# Mutating a minibinder against an Aquificae M15B peptidase domain

A tryptophan in a loop was the landmark of the binding site on the target, a peptidase M15B domain-containing protein from Aquificae. It offered a broad ring for packing and a partner for hydrogen bonds.

Target sequence: MASRKLEDLHPITQQKAREFLKSAEEQGIQILIYCTYRSPEEQEVLYMQGRLEQFGITLEELNEKRLKIGLWKLTEKEAKRKVTNARAWQSFHQYGFAFDCVPLSAGKPDWNNKEAYQTLGQIAKQVGLEWAGEWKRFREMPHFQDTDTYTKIVKRGK

Starting minibinder, 94 residues: QESLGDPGSIAATLLLDGKPVAEITVYVDPASGEIVLVSVENEPKDLAKAIKEFKKLVDKNKASKASFLEFLEYIKDEFGYTADLEEKEVNYSN

In the starting complex, this residue, Trp111, touched the binder's Pro30 and Val90 and hydrogen-bonded to its Gly8 backbone. The target also presented Tyr34 and several basic residues, including Arg4, Arg38, Arg81 and Lys108.

All structures were predicted, and all outcomes came from comparing those predictions, not from measurement. Each variant was judged against the parent sequence, meaning the best design up to that point.

## D6G/V90Y

The modelled interface improved with D6G/V90Y, which became the parent sequence. In the binder's first strand, glycine gave up Asp6's salt bridge to target Arg81. In the fourth, Tyr90 kept valine's contact with target Trp111 and also reached Pro142. The larger ring may have outweighed the lost charge pair, but neither mutation was tested alone.

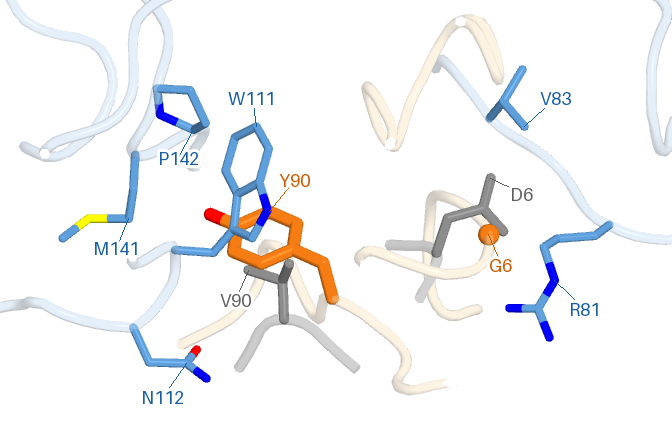
D6G/V90Y near target Arg81, Trp111 and Pro142, with old side chains in gray, new ones in orange and target residues in blue. Dashes in these pictures mark polar contacts in a single prediction; the discussion ignores those that don't recur across predictions.

## E89D

E89D was expected to reduce affinity and was dropped. Glu89, in the binder's fourth strand, had formed a salt bridge with target Arg81, whereas aspartate found no lasting partner. Binder Leu4 also lost its packing against target Lys82. Aspartate has the same charge but one less methylene, so reach probably mattered.

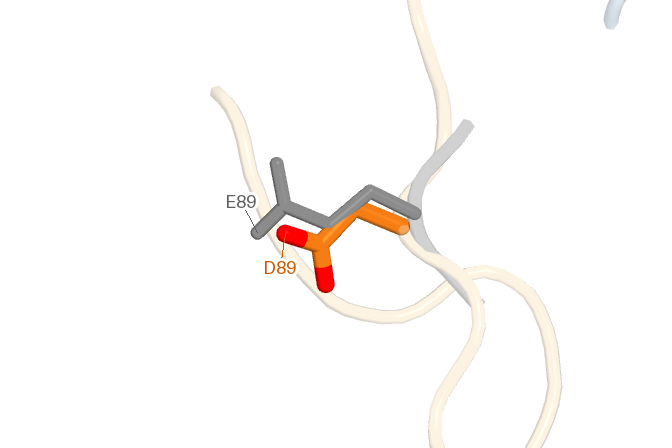
E89D, with the old binder laid onto the new pose.

## D29F

Computed binding went down sharply with D29F, and the parent sequence stood. The binder's loop residue Asp29 had rested against target Tyr34 and paired with Arg38. The variant could not be placed reliably, so its contacts offered no explanation, though a bulky ring may have suited this partly polar spot poorly.

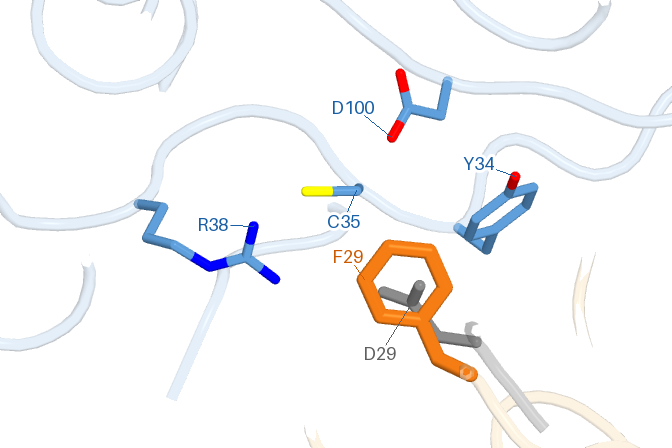
D29F with target Tyr34, Arg38 and Asp100.

## L4E

L4E left computed binding about level and was not kept. Leu4, in a binder loop, had lain along target residues Lys82 to Asn85, while glutamate only grazed the two ends of that stretch. A new salt bridge between binder Lys65 and target Glu78 may have offset the lost packing.

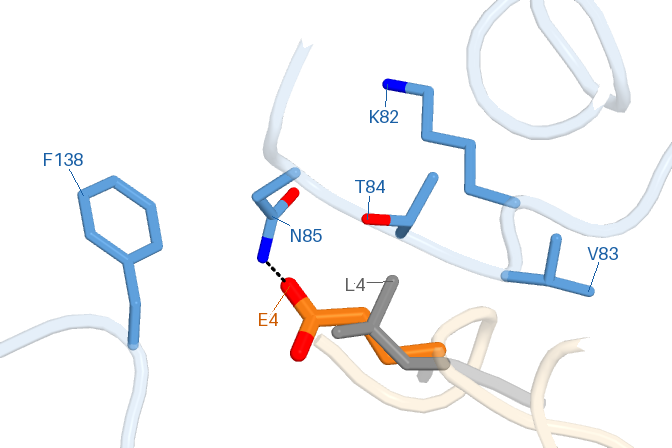
L4E beside target Lys82, Val83, Thr84 and Asn85.

## D29Q

With D29Q, predicted affinity hardly changed, and aspartate was retained. Glutamine preserved the packing against target Tyr34 but lost the Arg38 salt bridge. Binder Pro30 also reached Tyr34, while target Arg4 exchanged its contacts with binder Asn61 for a salt bridge to Glu34. The charge at position 29 thus seemed dispensable when a polar side chain took its place.

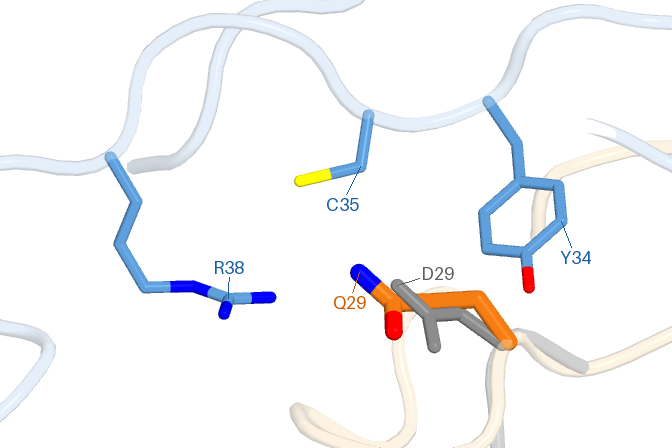
D29Q with target Tyr34, Cys35 and Arg38.

## E41V/Y90R

The E41V/Y90R variant was expected to be a weaker binder and was set aside. Valine removed the salt bridge from the binder's third strand to target Lys108. Arg90 still lay against target Trp111 but lacked tyrosine's contact with Pro142. Either loss could have been responsible, as could a more positive binder facing a basic site.

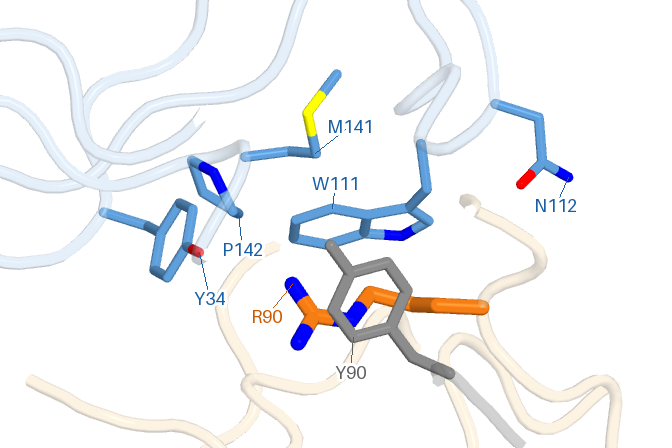
Y90R near target Trp111, Asn112 and Pro142.

## K65R

K65R made little difference to the modelled interface and was not carried forward. From the binder's second helix, lysine and arginine alike only brushed target Glu78, consistent with a conservative swap at the rim of the site.

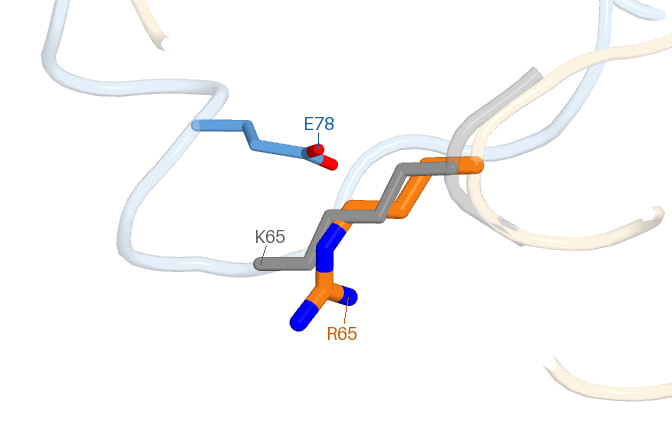
K65R with target Glu78.

## D29F/P30Y

The modelled interface deteriorated with D29F/P30Y, so the parent sequence kept its loop. Phe29 packed against target Tyr34 and Trp111 but could not form the Arg38 salt bridge. Tyr30 met target Val83, whereas proline had touched Trp111. Despite other added contacts, binder Glu2 came close to the like-charged target Glu140. Extra aromatic packing apparently did not repay the poorer electrostatics or the loss of proline's rigidity.

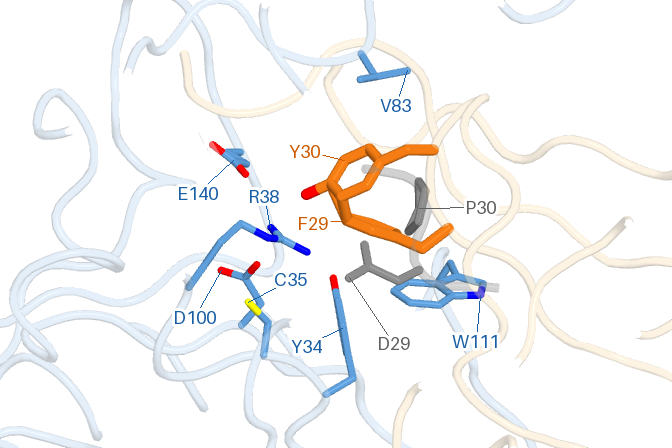
D29F/P30Y among target Tyr34, Arg38, Val83 and Trp111.

## G5Q

Computed binding went down with G5Q, which was discarded. Gly5, in the binder's first strand, had used its backbone to hydrogen-bond with target Arg81 and the Lys82 backbone. Glutamine merely leaned on Arg81, and binder Asn61 lost its bond to target Ala2. A side chain here may have hindered the close approach of the two backbones.

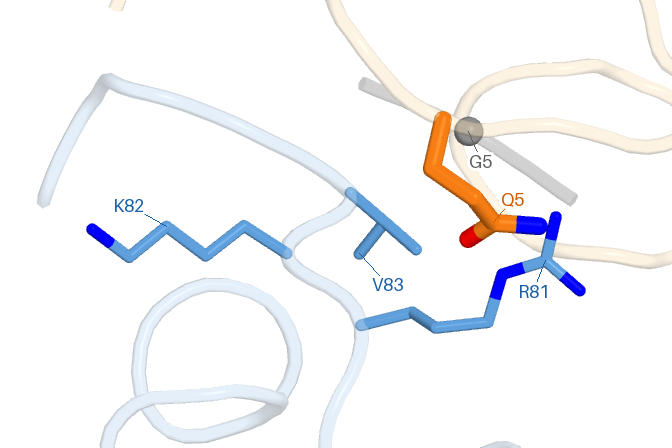
G5Q beside target Arg81, Lys82 and Val83.

## E2D/L4N

Together, E2D/L4N were expected to reduce affinity, and neither was adopted. Binder position 2 had no consistent partner before or after. Further along the loop, Asn4 lost all of leucine's packing on target Lys82 to Asn85, although binder Tyr92 gained contact with target Trp111. Losing that stretch entirely, where L4E had kept a light touch, was a plausible cause, but E2D could have contributed.

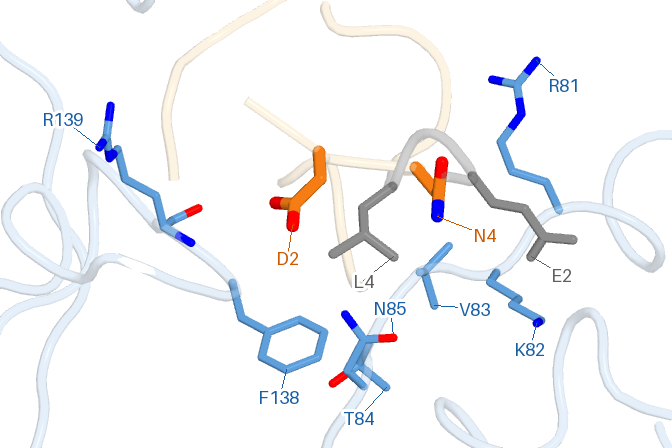
E2D/L4N near target Lys82, Asn85 and Phe138.

## E34Q

Computed binding held steady with E34Q, leaving the parent sequence unchanged. Both versions of this binder loop residue rested against target Trp72, so that contact seemed not to need a charge. Elsewhere, the binder's Val36 backbone gained a hydrogen bond to target Arg4, and target Trp111 gained contact with binder Tyr92 while losing Pro30.

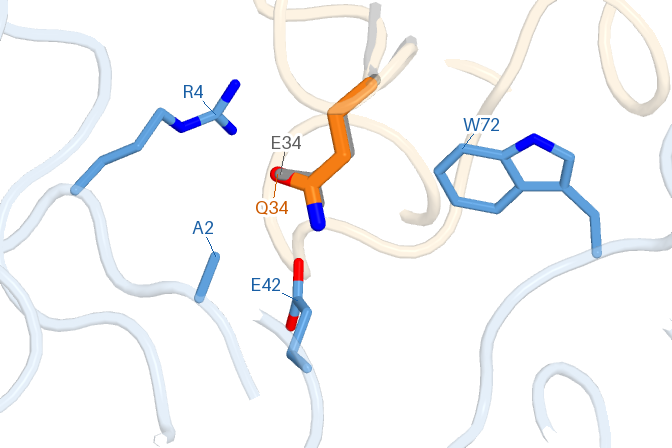
E34Q with target Arg4, Glu42 and Trp72.

## G5E

G5E was predicted to give a weaker binder, so glycine stayed. The backbone hydrogen bonds to target Arg81 and Lys82 vanished, and glutamate made no stable contact in return. Binder Leu4 also came off Lys82, though binder Glu34 gained a salt bridge to target Arg4. As with G5Q, glycine's small size or backbone freedom seemed important.

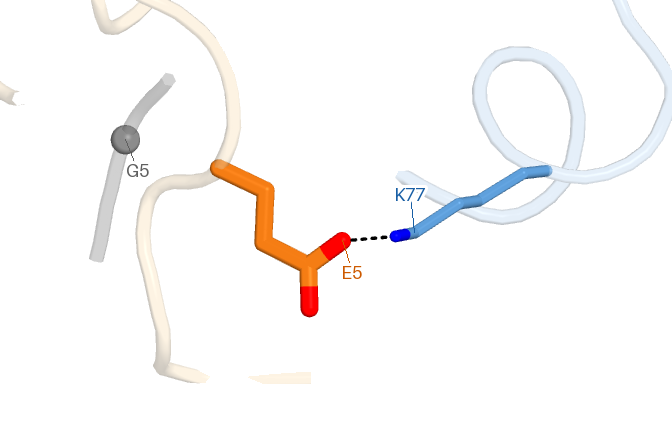
G5E and target Lys77, with the old binder laid onto the new pose.

## I35A/N61W

With I35A/N61W, the modelled interface deteriorated severely, and the pair was rejected. Both binder loop residues had held target Arg4: Ile35 through a backbone hydrogen bond, and Asn61 through packing and a hydrogen bond. Asn61 had also bonded to the target's Ala2 backbone. No dependable pose emerged for the variant. Tryptophan may have disrupted this polar network, or alanine may have loosened its loop.

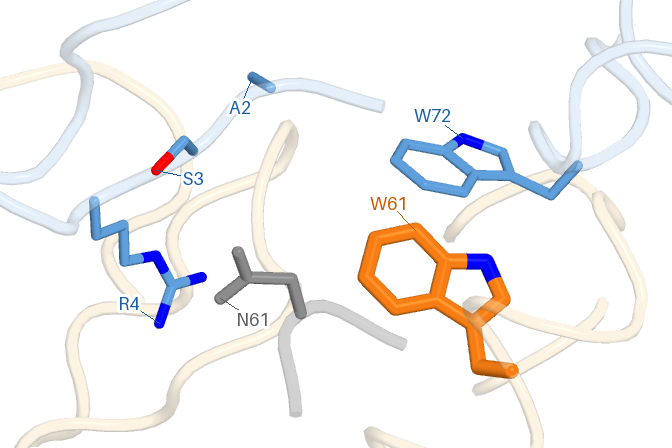
N61W near target Ala2, Arg4 and Trp72, with the variant laid onto the earlier design's pose.

## A31I

A31I was expected to enhance affinity and joined the parent sequence. Alanine, in a binder loop, had scarcely reached target Leu46 and Val83, while isoleucine packed against Val83, probably filling spare space with nonpolar surface. Binder Tyr90 and Tyr92 also gained hydrogen bonds to the backbones of target Trp111 and Val83, respectively.

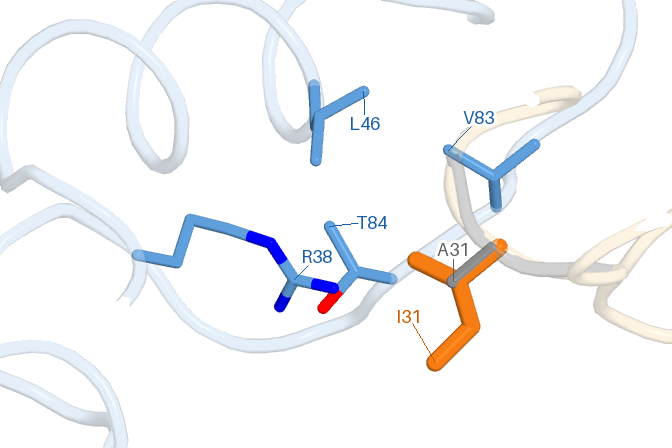
A31I with target Arg38, Leu46 and Val83.

## E2L

The modelled interface was about as good with E2L as without it, and the mutation was not retained. Glu2, in the binder's opening loop, had lacked a steady partner, while leucine reached target Phe138. Binder Tyr92, however, lost its bond to target Val83, perhaps cancelling the gain.

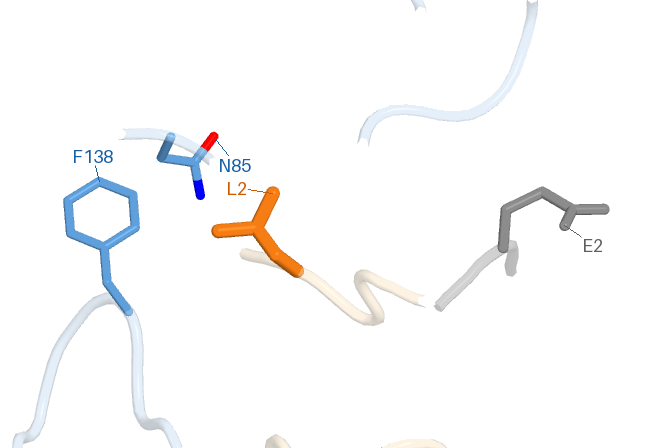
E2L near target Asn85 and Phe138, with the old binder laid onto the new pose.

## I31S

Computed binding fell with I31S, so isoleucine remained. Serine only skimmed target Arg38 and Val83, and new packing between binder Leu4 and target Asn85 did not make up the difference. This supported the inference that position 31 benefited from nonpolar bulk.

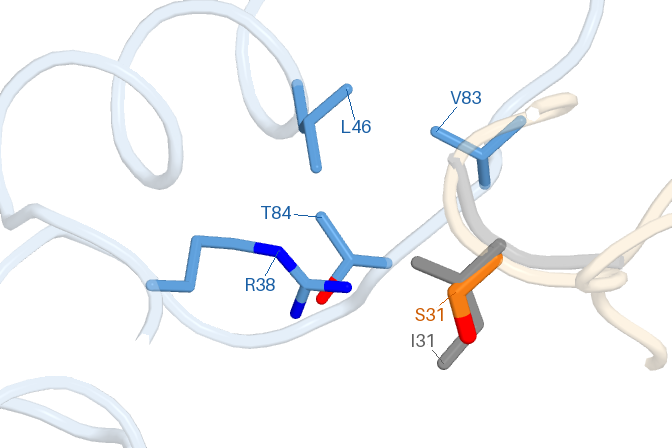
I31S with target Arg38, Leu46 and Val83.

## V36I

Computed binding went up with V36I, which was carried forward. In the binder's third strand, isoleucine kept valine's packing against target Arg4, Leu32 and Tyr34 and added Trp111. One extra carbon apparently extended the patch without disturbing it.

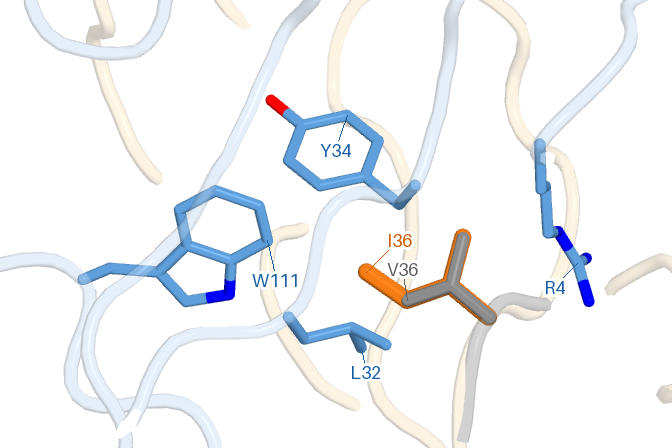
V36I among target Arg4, Leu32, Tyr34 and Trp111.

## The resulting design

The best design overall was D6G/A31I/V36I/V90Y. Its interface was confidently predicted, and it was expected to be a much stronger binder than the start.

Final sequence: QESLGGPGSIAATLLLDGKPVAEITVYVDPISGEIILVSVENEPKDLAKAIKEFKKLVDKNKASKASFLEFLEYIKDEFGYTADLEEKEYNYSN

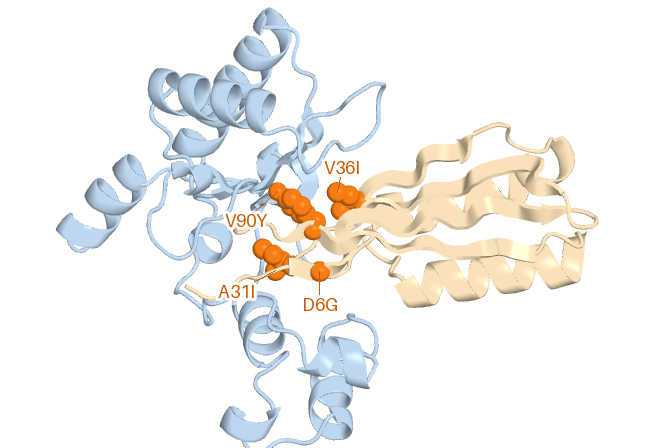
The final complex, with the target in pale blue, the binder in pale orange and side chains that differ from the start as orange spheres.

## What this target wants from a binder

The predictions favored moderate nonpolar bulk in the binder: isoleucine at 31 against target Val83, and at 36 against target Leu32, Tyr34 and Trp111. Tyrosine at 90 also appeared to suit Trp111, though it was only assessed in double mutations.

They also favored keeping the binder's polar anchors: glycine at 5 for its backbone, and the longer acid at 89 to reach target Arg81. Paired mutations pointed less firmly to Glu41 for target Lys108, and to the Ile35 backbone and Asn61 for target Arg4. Position 29 accepted aspartate or glutamine.

The modelled results argued against phenylalanine at 29, glutamine or glutamate at 5, serine at 31, aspartate at 89 and the I35A/N61W pair, as well as E41V/Y90R and E2D/L4N. Single mutations at binder positions 2, 4, 34 and 65 changed little. Added bulk was favored most clearly where it extended existing packing and spared the polar contacts around it.